# Mutating a nanobody against dihydroneopterin aldolase

The starting design is a nanobody of 123 residues directed at dihydroneopterin aldolase from Verrucomicrobium. It has no reliably predicted position on the target, so no contacts can be assigned to it.

Target sequence: MIMIHPDQIQIVGLDLPVRIGVPEEERENWQVLSADITMEMARGFDTMTDELSCTLDYSVAANQARDLAAGRPRLLLETLAAELVAYFLEDDRVDCVEVTLRKRILPGTNHVAVKMRRSKRVA

Starting nanobody: QVQLVETGGGLVQAGGSLRLSCAASGSISSLKSTGWFRQAPGKEREFVATILLRFDLTYYADSVKGRFTISRDNGKNMVYLQMHSLKPEDTAIYYCAAARRKARYSESDYDYWGQGTQVTVSS

Modelled complex:
């Protein structure tokens, strides 16, 4: 059986200003997370005309992610990841969303990360 | 079908405050955005504020930022526009609008409209 992978739009290494952490002190100051957002598209790229209206505007999507992340403080990275996934899955053009959020909070590591993937459909 | 009813308009002195309310009824579970637009005499209708109902994410026109606050009750049936530091330039008919998508500043993205409520700010 030959599987056809959905076409993707990816936003990689997006800076997300946030106030996040279990200790209250961490939420009093702004931090910057690094985020990857992968969206599997419902429509193949080869079925589109060369018009912005035929696809998801990834610059708008990046701004929306930034707005959501900055909009309120949160305790957990998992909470922000879930909200970002839910946000982008509401778009009818998107069948699957995967979000990775990276935060440096431990000595001796580049970062700690959470990753979440959800799909509207099972292939 | 969704019906929107605005209340809270009136006459107020410059520097004063008003709170507008938008009551939504009908098939409101499908709504994703509720916002406010305004139209001054002889001008085009312009965006004021919107709230994304699931995420409580808010957007404001630059002309009202810092003076107006959009909010909602715990459901989707009441959305409020708290207006402070009102200026004569804020005089307009204020319309509540709602959408089944994550609409922001473009009025063409809004599916349902109220009849409007008059706000008059005297100098």
């Amino acid at each position: 059986m030959i599987m056809i992978h959905p076409d993707q739009i990816q936003i990689v290494g997006l800076d997300l200003p946030v106030r996040i952490g279990v200790p209250e002190e961490e939420r009093e100051n702004w931090q910057v997370l690094s985020a990857d957002i992968t969206m599997e598209m419902a429509r193949g790229f080869d079925t589109m005309t060369d018009e912005l209206s035929c696809t998801l505007d990834y610059s708008v999507a990046a701004n929306q992610a930034r707005d959501l992340a900055a909009g309120r403080p949160r305790l957990l990275l998992e909470t922000l990841a879930a909200e970002l996934v839910a946000y982008f899955l509401e778009d009818d053009r998107v069948d699957c969303v995967e979000v990775t959020l990276r935060k440096r909070i431990l000595p001796g590591t580049n970062h700690v990360a959470v990753k979440m993937r959800r799909s509207k459909r099972v292939a | 079908q969704v019906q929107l009813v605005e209340t809270g308009g009136g006459l107020v002195q410059a520097g004063g405050s008003l709170r507008l309310s938008c009551a939504a009824s009908g098939s409101i579970s499908s709504l994703k955005s509720t916002g406010w637009f305004r139209q001054a005499p002889g001008k085009e209708r312009e965006f004021v504020a919107t709230i994304l109902l699931r995420f409580d994410l808010t957007y404001y026109a630059d002309s009202v930022k810092g003076r107006f606050t959009i909010s909602r009750d715990n459901g989707k049936n009441m959305v409020y526009l708290q207006m402070h530091s009102l200026k004569p330039e804020d005089t307009a008919i204020y319309y509540c609008a709602a959408a089944r998508r994550k609409a922001r500043y473009s009025e063409s993205d809004y599916d349902y409209w109220g009849q409007g409520t008059q706000v008059t700010v005297s100098s």

All structures and binding changes described here are computed, not measured. Each step mutates the best design so far and is compared with it. Residues are numbered sequentially along each chain, not by an antibody scheme, and CDR1, CDR2 and CDR3 are the nanobody's binding loops.

## Step 1: Y59F

Y59F removes the hydroxyl from Tyr59 in CDR2, whose partners are unknown. Predicted affinity falls, and the starting design is kept. The variant has no dependable placement either, so contacts cannot explain the loss.

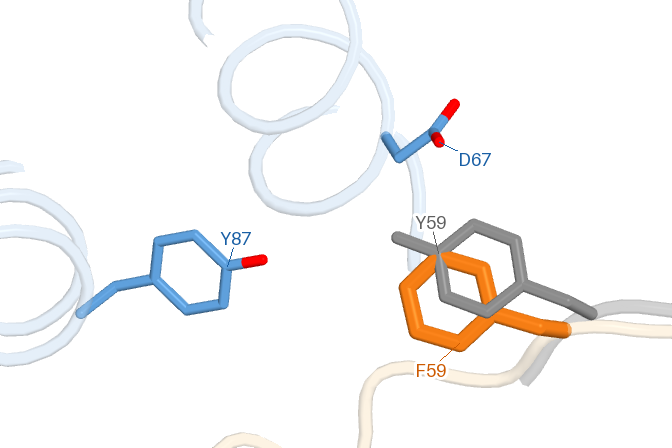
Y59F near target Asp67 and Tyr87, with the old side chain in gray, the new one in orange and target residues in blue. In every panel, a dashed line is a polar contact in that particular model; only those that persist from model to model count as bonds in the text.

## Step 2: L52R

L52R puts a long, positive side chain in place of Leu52, another CDR2 residue without assigned contacts. The mutation is predicted to be damaging and is dropped. The binding position remains uncertain, leaving the cause unclear.

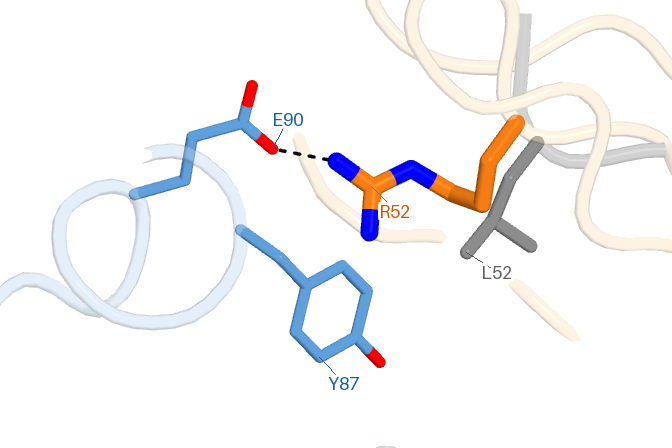
L52R with target Tyr87 and Glu90.

## Step 3: L52Y/R54K/R104L

This step changes Leu52 and Arg54 in CDR2 and Arg104 in CDR3, none of which has a known partner. The modelled interface improves greatly, and all three mutations are carried forward.

The nanobody now has a well-defined position. Its Tyr52 rests against target Tyr87, Lys54 grazes target Ala86, and Leu104 lightly touches target Val60, Gln64 and Tyr87. Leucine may suit this uncharged helical patch better than arginine, but the gain cannot be assigned to any one mutation.

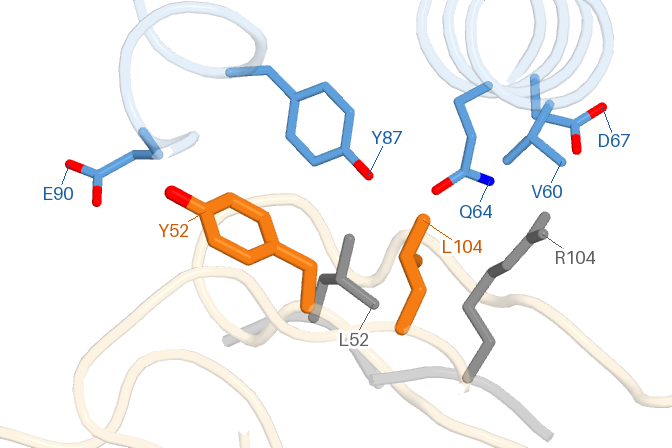
L52Y and R104L with target Val60, Gln64, Asp67, Tyr87 and Glu90.

## Step 4: Y59F

Y59F is now made in a design where Tyr59 packs against target Val60. Predicted affinity falls sharply, and tyrosine stays.

The variant loses its defined position. Phenylalanine has now fared worse in two backgrounds, suggesting that the hydroxyl matters, although the contact with valine does not reveal why.

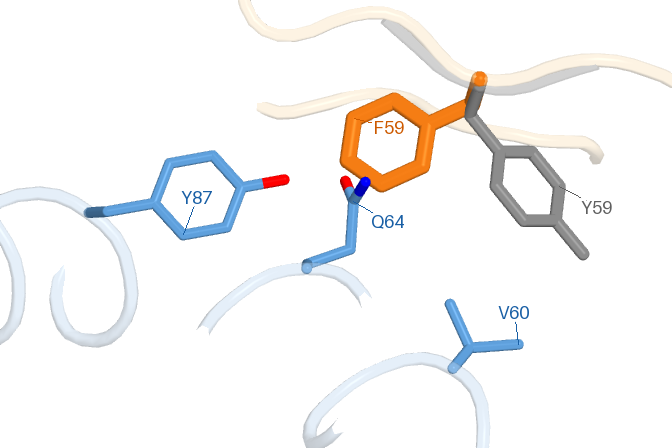
Y59F overlaid on the earlier design's pose, with target Val60, Gln64 and Tyr87.

## Step 5: Y105W

Y105W enlarges the ring of CDR3 Tyr105, which brushes target Asp57 and Val60. The mutation is predicted to be tolerated, without a clear benefit, and is not kept.

Trp105 packs on target Val60, and binder Leu104 settles against target Gln64. However, Gln64 loses its packing with binder Leu57 and its hydrogen bond to the backbone of binder Thr58. These gains and losses may cancel.

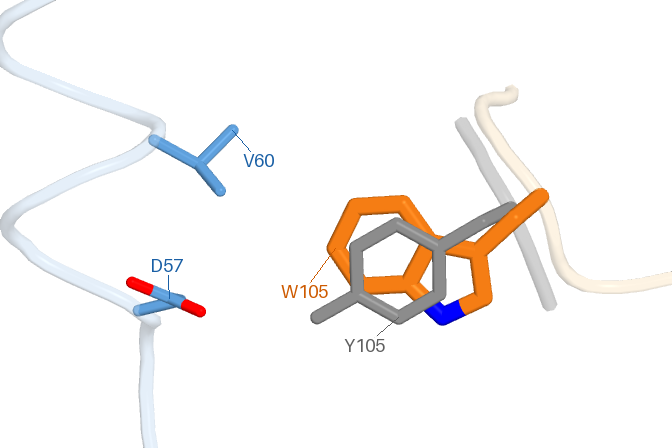
Y105W with target Asp57 and Val60.

## Step 6: K102L

K102L removes the charge from CDR3 Lys102, which hydrogen-bonds to the backbone of target Tyr87 and lies against Tyr87, Glu90 and Asp91. The modelled interface deteriorates severely, so lysine is retained.

No reliable placement remains. Leucine is shorter and its side chain cannot donate a hydrogen bond, which probably makes it a poor match for this acidic site.

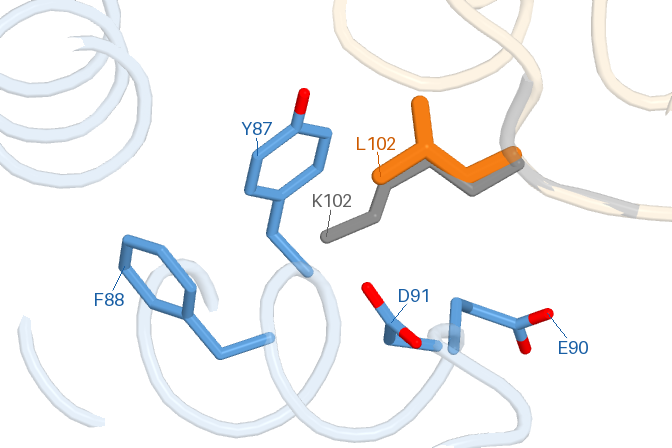
K102L overlaid on the earlier design's pose, with target Tyr87, Phe88, Glu90 and Asp91.

## Step 7: L57F

L57F introduces an aromatic ring at CDR2 Leu57, which nestles against target Gln64, Asp67, Leu68 and Tyr87. It is predicted to be highly damaging and is discarded.

The nanobody's position becomes uncertain. Both residues are hydrophobic, so shape is the likely problem: a larger, flat ring may not fit where branched leucine does.

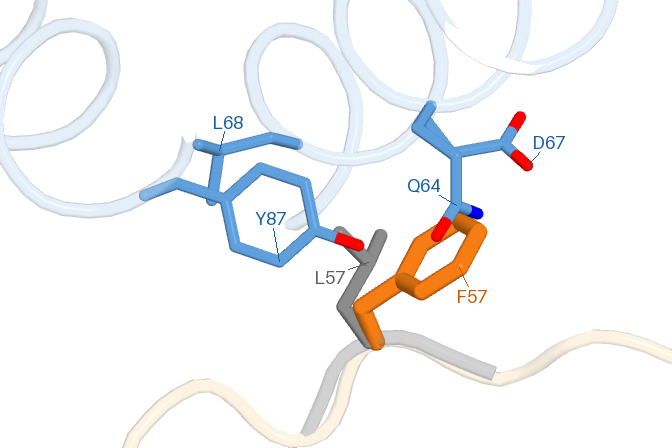
L57F overlaid on the earlier design's pose, with target Gln64, Asp67, Leu68 and Tyr87.

## Step 8: K32H/Y59S/K102F

All three loops change here. In CDR1, Lys32 forms a salt bridge with target Glu90; Tyr59 covers target Val60; and Lys102 contacts target Tyr87, Glu90 and Asp91. Predicted affinity falls steeply, and none of the mutations is kept.

The variant has no dependable pose. Removing positive charges beside acidic residues could be responsible, as could losing the ring at 59, but their effects cannot be separated.

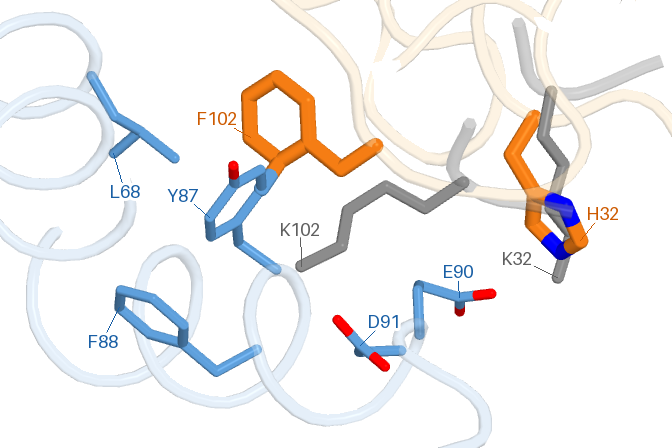
K102F and K32H with target Leu68, Tyr87, Phe88, Glu90 and Asp91.

## Step 9: I28T/Y52T/K102L

Threonine replaces CDR1 Ile28, which has no steady target contact, and Tyr52, which leans on target Tyr87. Leucine replaces Lys102 beside target Tyr87, Glu90 and Asp91. The modelled interface deteriorates greatly, and the set is discarded.

The binding position is again unresolved. K102L alone had this effect in step 6, so the result says little about either threonine.

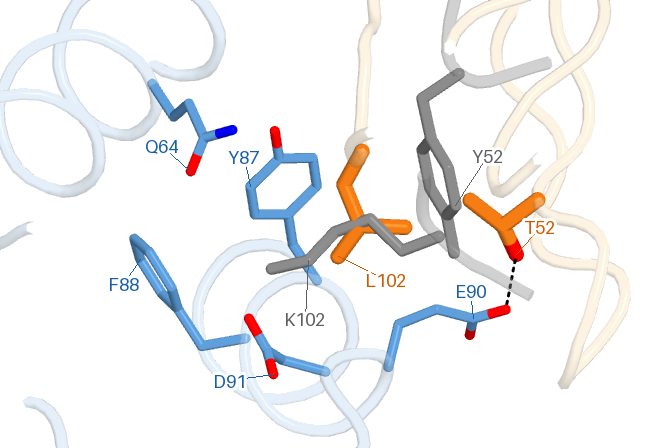
K102L and Y52T with target Gln64, Tyr87, Phe88, Glu90 and Asp91.

## Step 10: D109E

D109E lengthens CDR3 Asp109, which makes no consistent contact with the target in this design. Predicted affinity is essentially unchanged, and aspartate stays. Glu109 also finds no steady partner, which probably explains why a change that preserves charge matters so little.

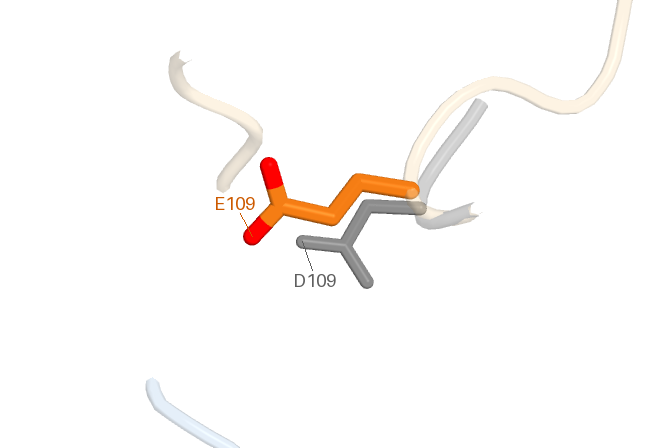
D109E, with no target residue close enough to be drawn.

## Step 11: R101Q

R101Q neutralizes CDR3 Arg101, which forms a salt bridge with target Asp92. The mutation is predicted to be tolerated but offers no gain, so arginine remains.

Gln101 only skims target Glu90 and Asp92. The salt bridge appears dispensable in this design, perhaps because water competes for the charged groups.

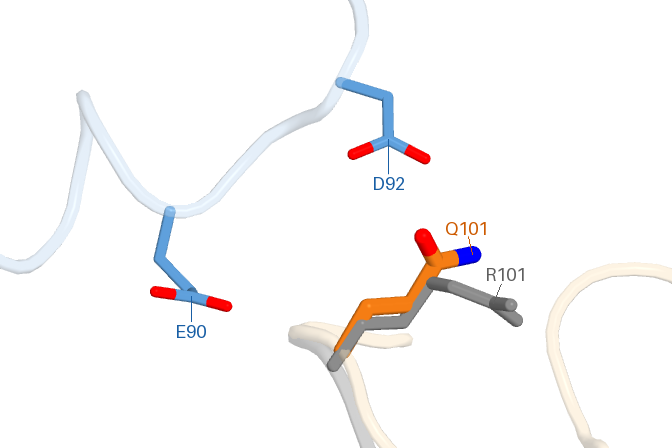
R101Q with target Glu90 and Asp92.

## Step 12: Y52N

Y52N substitutes a small amide for the Tyr52 ring that packs on target Tyr87. Predicted affinity rises, and this becomes the best design so far.

Asn52 keeps the Tyr87 contact and adds a hydrogen bond to target Glu90. Binder Phe55 now packs on target Ala86, Arg101 packs on target Asp92, and Lys102 forms a backbone-to-backbone hydrogen bond with Glu90. In exchange, binder Lys32 loses its salt bridge to Glu90, and binder Leu57 and Thr58 lose their packing and hydrogen bond, respectively, with target Gln64. The compact polar residue probably lets the loops settle more favorably around Glu90.

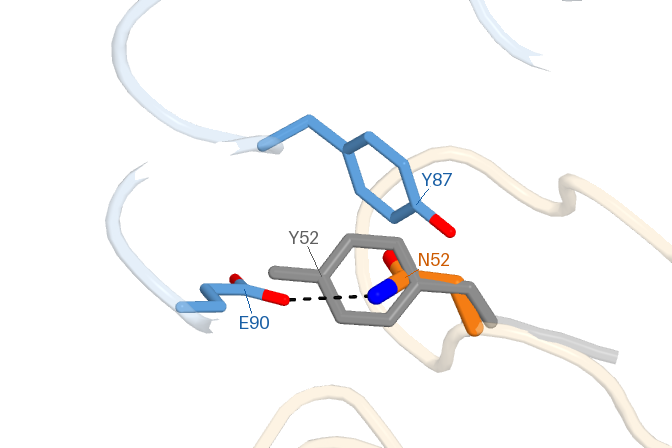
Y52N with target Tyr87 and Glu90.

## Step 13: R101F

R101F places a nonpolar ring where Arg101 both packs and forms a salt bridge with target Asp92. The modelled interface deteriorates, and the mutation is dropped.

Phe101 still touches Asp92 but cannot pair with its charge. A salt bridge between binder Asp109 and target Arg93, present in the Asn52 design, also disappears. Since glutamine was tolerated earlier, the ring's disturbance of its surroundings may matter as well as the missing charge.

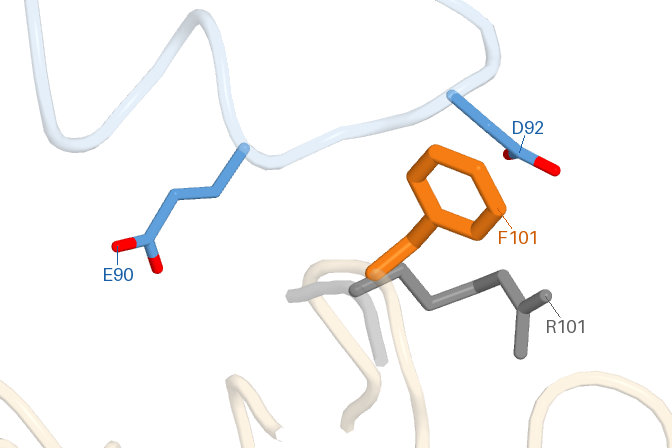
R101F with target Glu90 and Asp92.

## Step 14: K102Q

K102Q puts a neutral amide at Lys102. The lysine now packs on target Tyr87, Glu90 and Asp91, with a backbone hydrogen bond to Glu90 and a salt bridge to Asp91. The change is predicted to be damaging, so lysine stays.

Gln102 keeps the backbone bond and hydrogen-bonds to target Tyr87, while binder Thr58 regains its bond to target Gln64. However, the Asp91 contacts vanish, along with binder Leu104's packing on Gln64 and binder Asp109's bridge to target Arg93. Polarity alone seems unable to replace positive charge here.

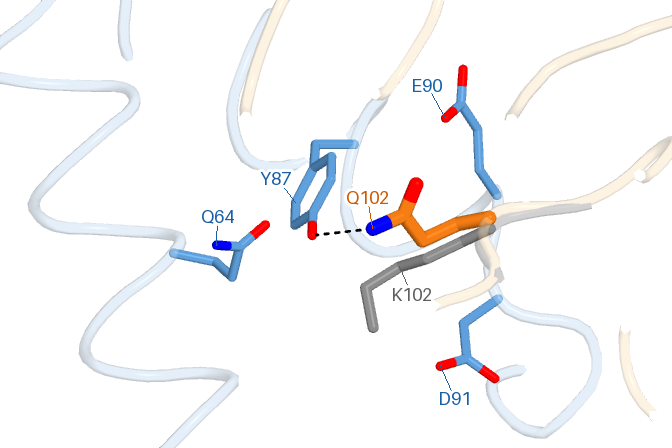
K102Q with target Gln64, Tyr87, Glu90 and Asp91.

## Step 15: R101Y

R101Y replaces Arg101, the partner of target Asp92, with a ring bearing a hydroxyl. Predicted affinity falls, and arginine is retained.

Like phenylalanine, Tyr101 packs on Asp92 without a salt bridge, and binder Asp109 again loses target Arg93. The hydroxyl apparently does not make an aromatic ring suitable beside this charged loop.

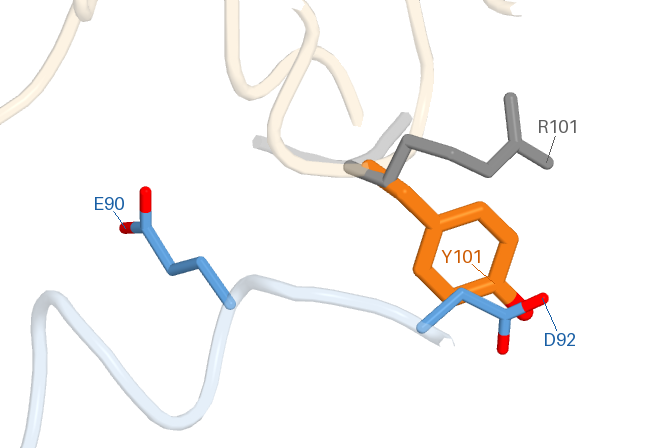
R101Y with target Glu90 and Asp92.

## Step 16: K102R

K102R keeps the positive charge but broadens the tip of Lys102, which lies along target Tyr87 and Glu90 and pairs with Asp91. The mutation is predicted to be advantageous and is kept.

Arg102 preserves those contacts, including the backbone bond to Glu90. It adds hydrogen bonds to target Gln64 and Tyr87 and packs on target Phe88, while binder Leu104 shifts from Gln64 to target Val60. Arginine's flat guanidinium group can donate hydrogen bonds in several directions, which probably lets it engage both helices while still pairing with Asp91.

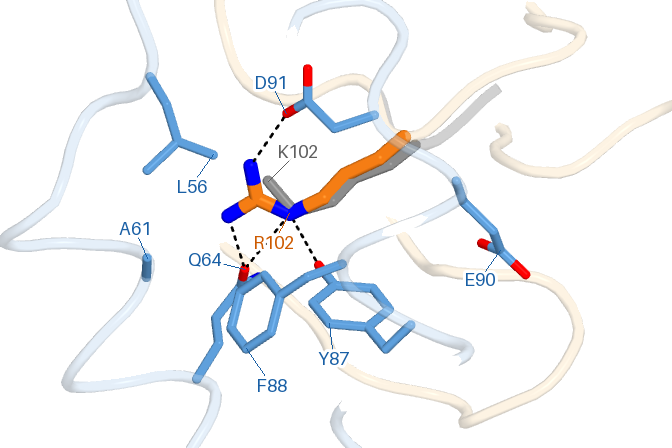
K102R with target Leu56, Ala61, Gln64, Tyr87, Phe88, Glu90 and Asp91.

## The final design

The best design overall carries L52N/R54K/K102R/R104L. It has a confidently modelled interface and a much higher predicted affinity than the start.

Final nanobody: QVQLVETGGGLVQAGGSLRLSCAASGSISSLKSTGWFRQAPGKEREFVATINLKFDLTYYADSVKGRFTISRDNGKNMVYLQMHSLKPEDTAIYYCAAARRRALYSESDYDYWGQGTQVTVSS

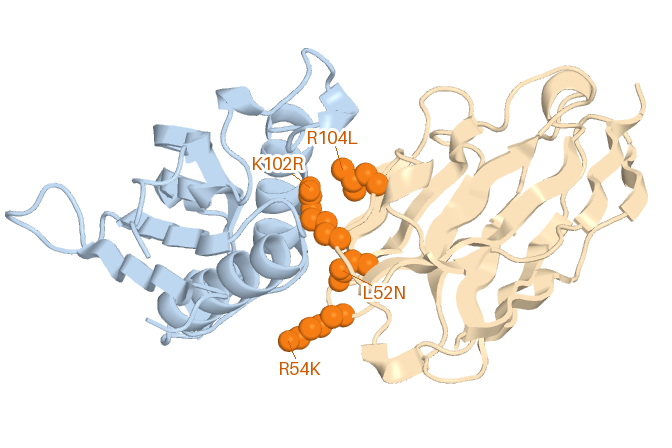
The final complex, with the target in pale blue, the binder in pale orange and side chains that differ from the start as orange spheres.

## What the target asks of a binder

The predictions favor hydrophobic packing on the target's helices, combined with polar and charged partners for the stretch from Glu90 to Arg93. Binder position 102 is central and does best with a long, positive side chain, arginine above lysine. Position 52 favors asparagine, which touches target Tyr87 and hydrogen-bonds to Glu90. Arg101 and Asp109 complement target Asp92 and Arg93, although glutamine at 101 and glutamate at 109 were tolerated in an earlier design.

On the helices, binder Phe55 and Leu57 cover target Leu68 and Tyr87, while binder Tyr59 and Leu104 cover target Val60. Binder Tyr105 reaches target Leu52 and Asp57, and tryptophan offered no predicted gain there. Phe55 was never varied and Leu104 never tested alone, so their individual contributions are uncertain.

The predictions argue against neutral residues at binder position 102, aromatic rings at 101, and phenylalanine at 57 or 59. They favor matching each side chain's shape and charge to its patch of the target over simply adding hydrophobic bulk.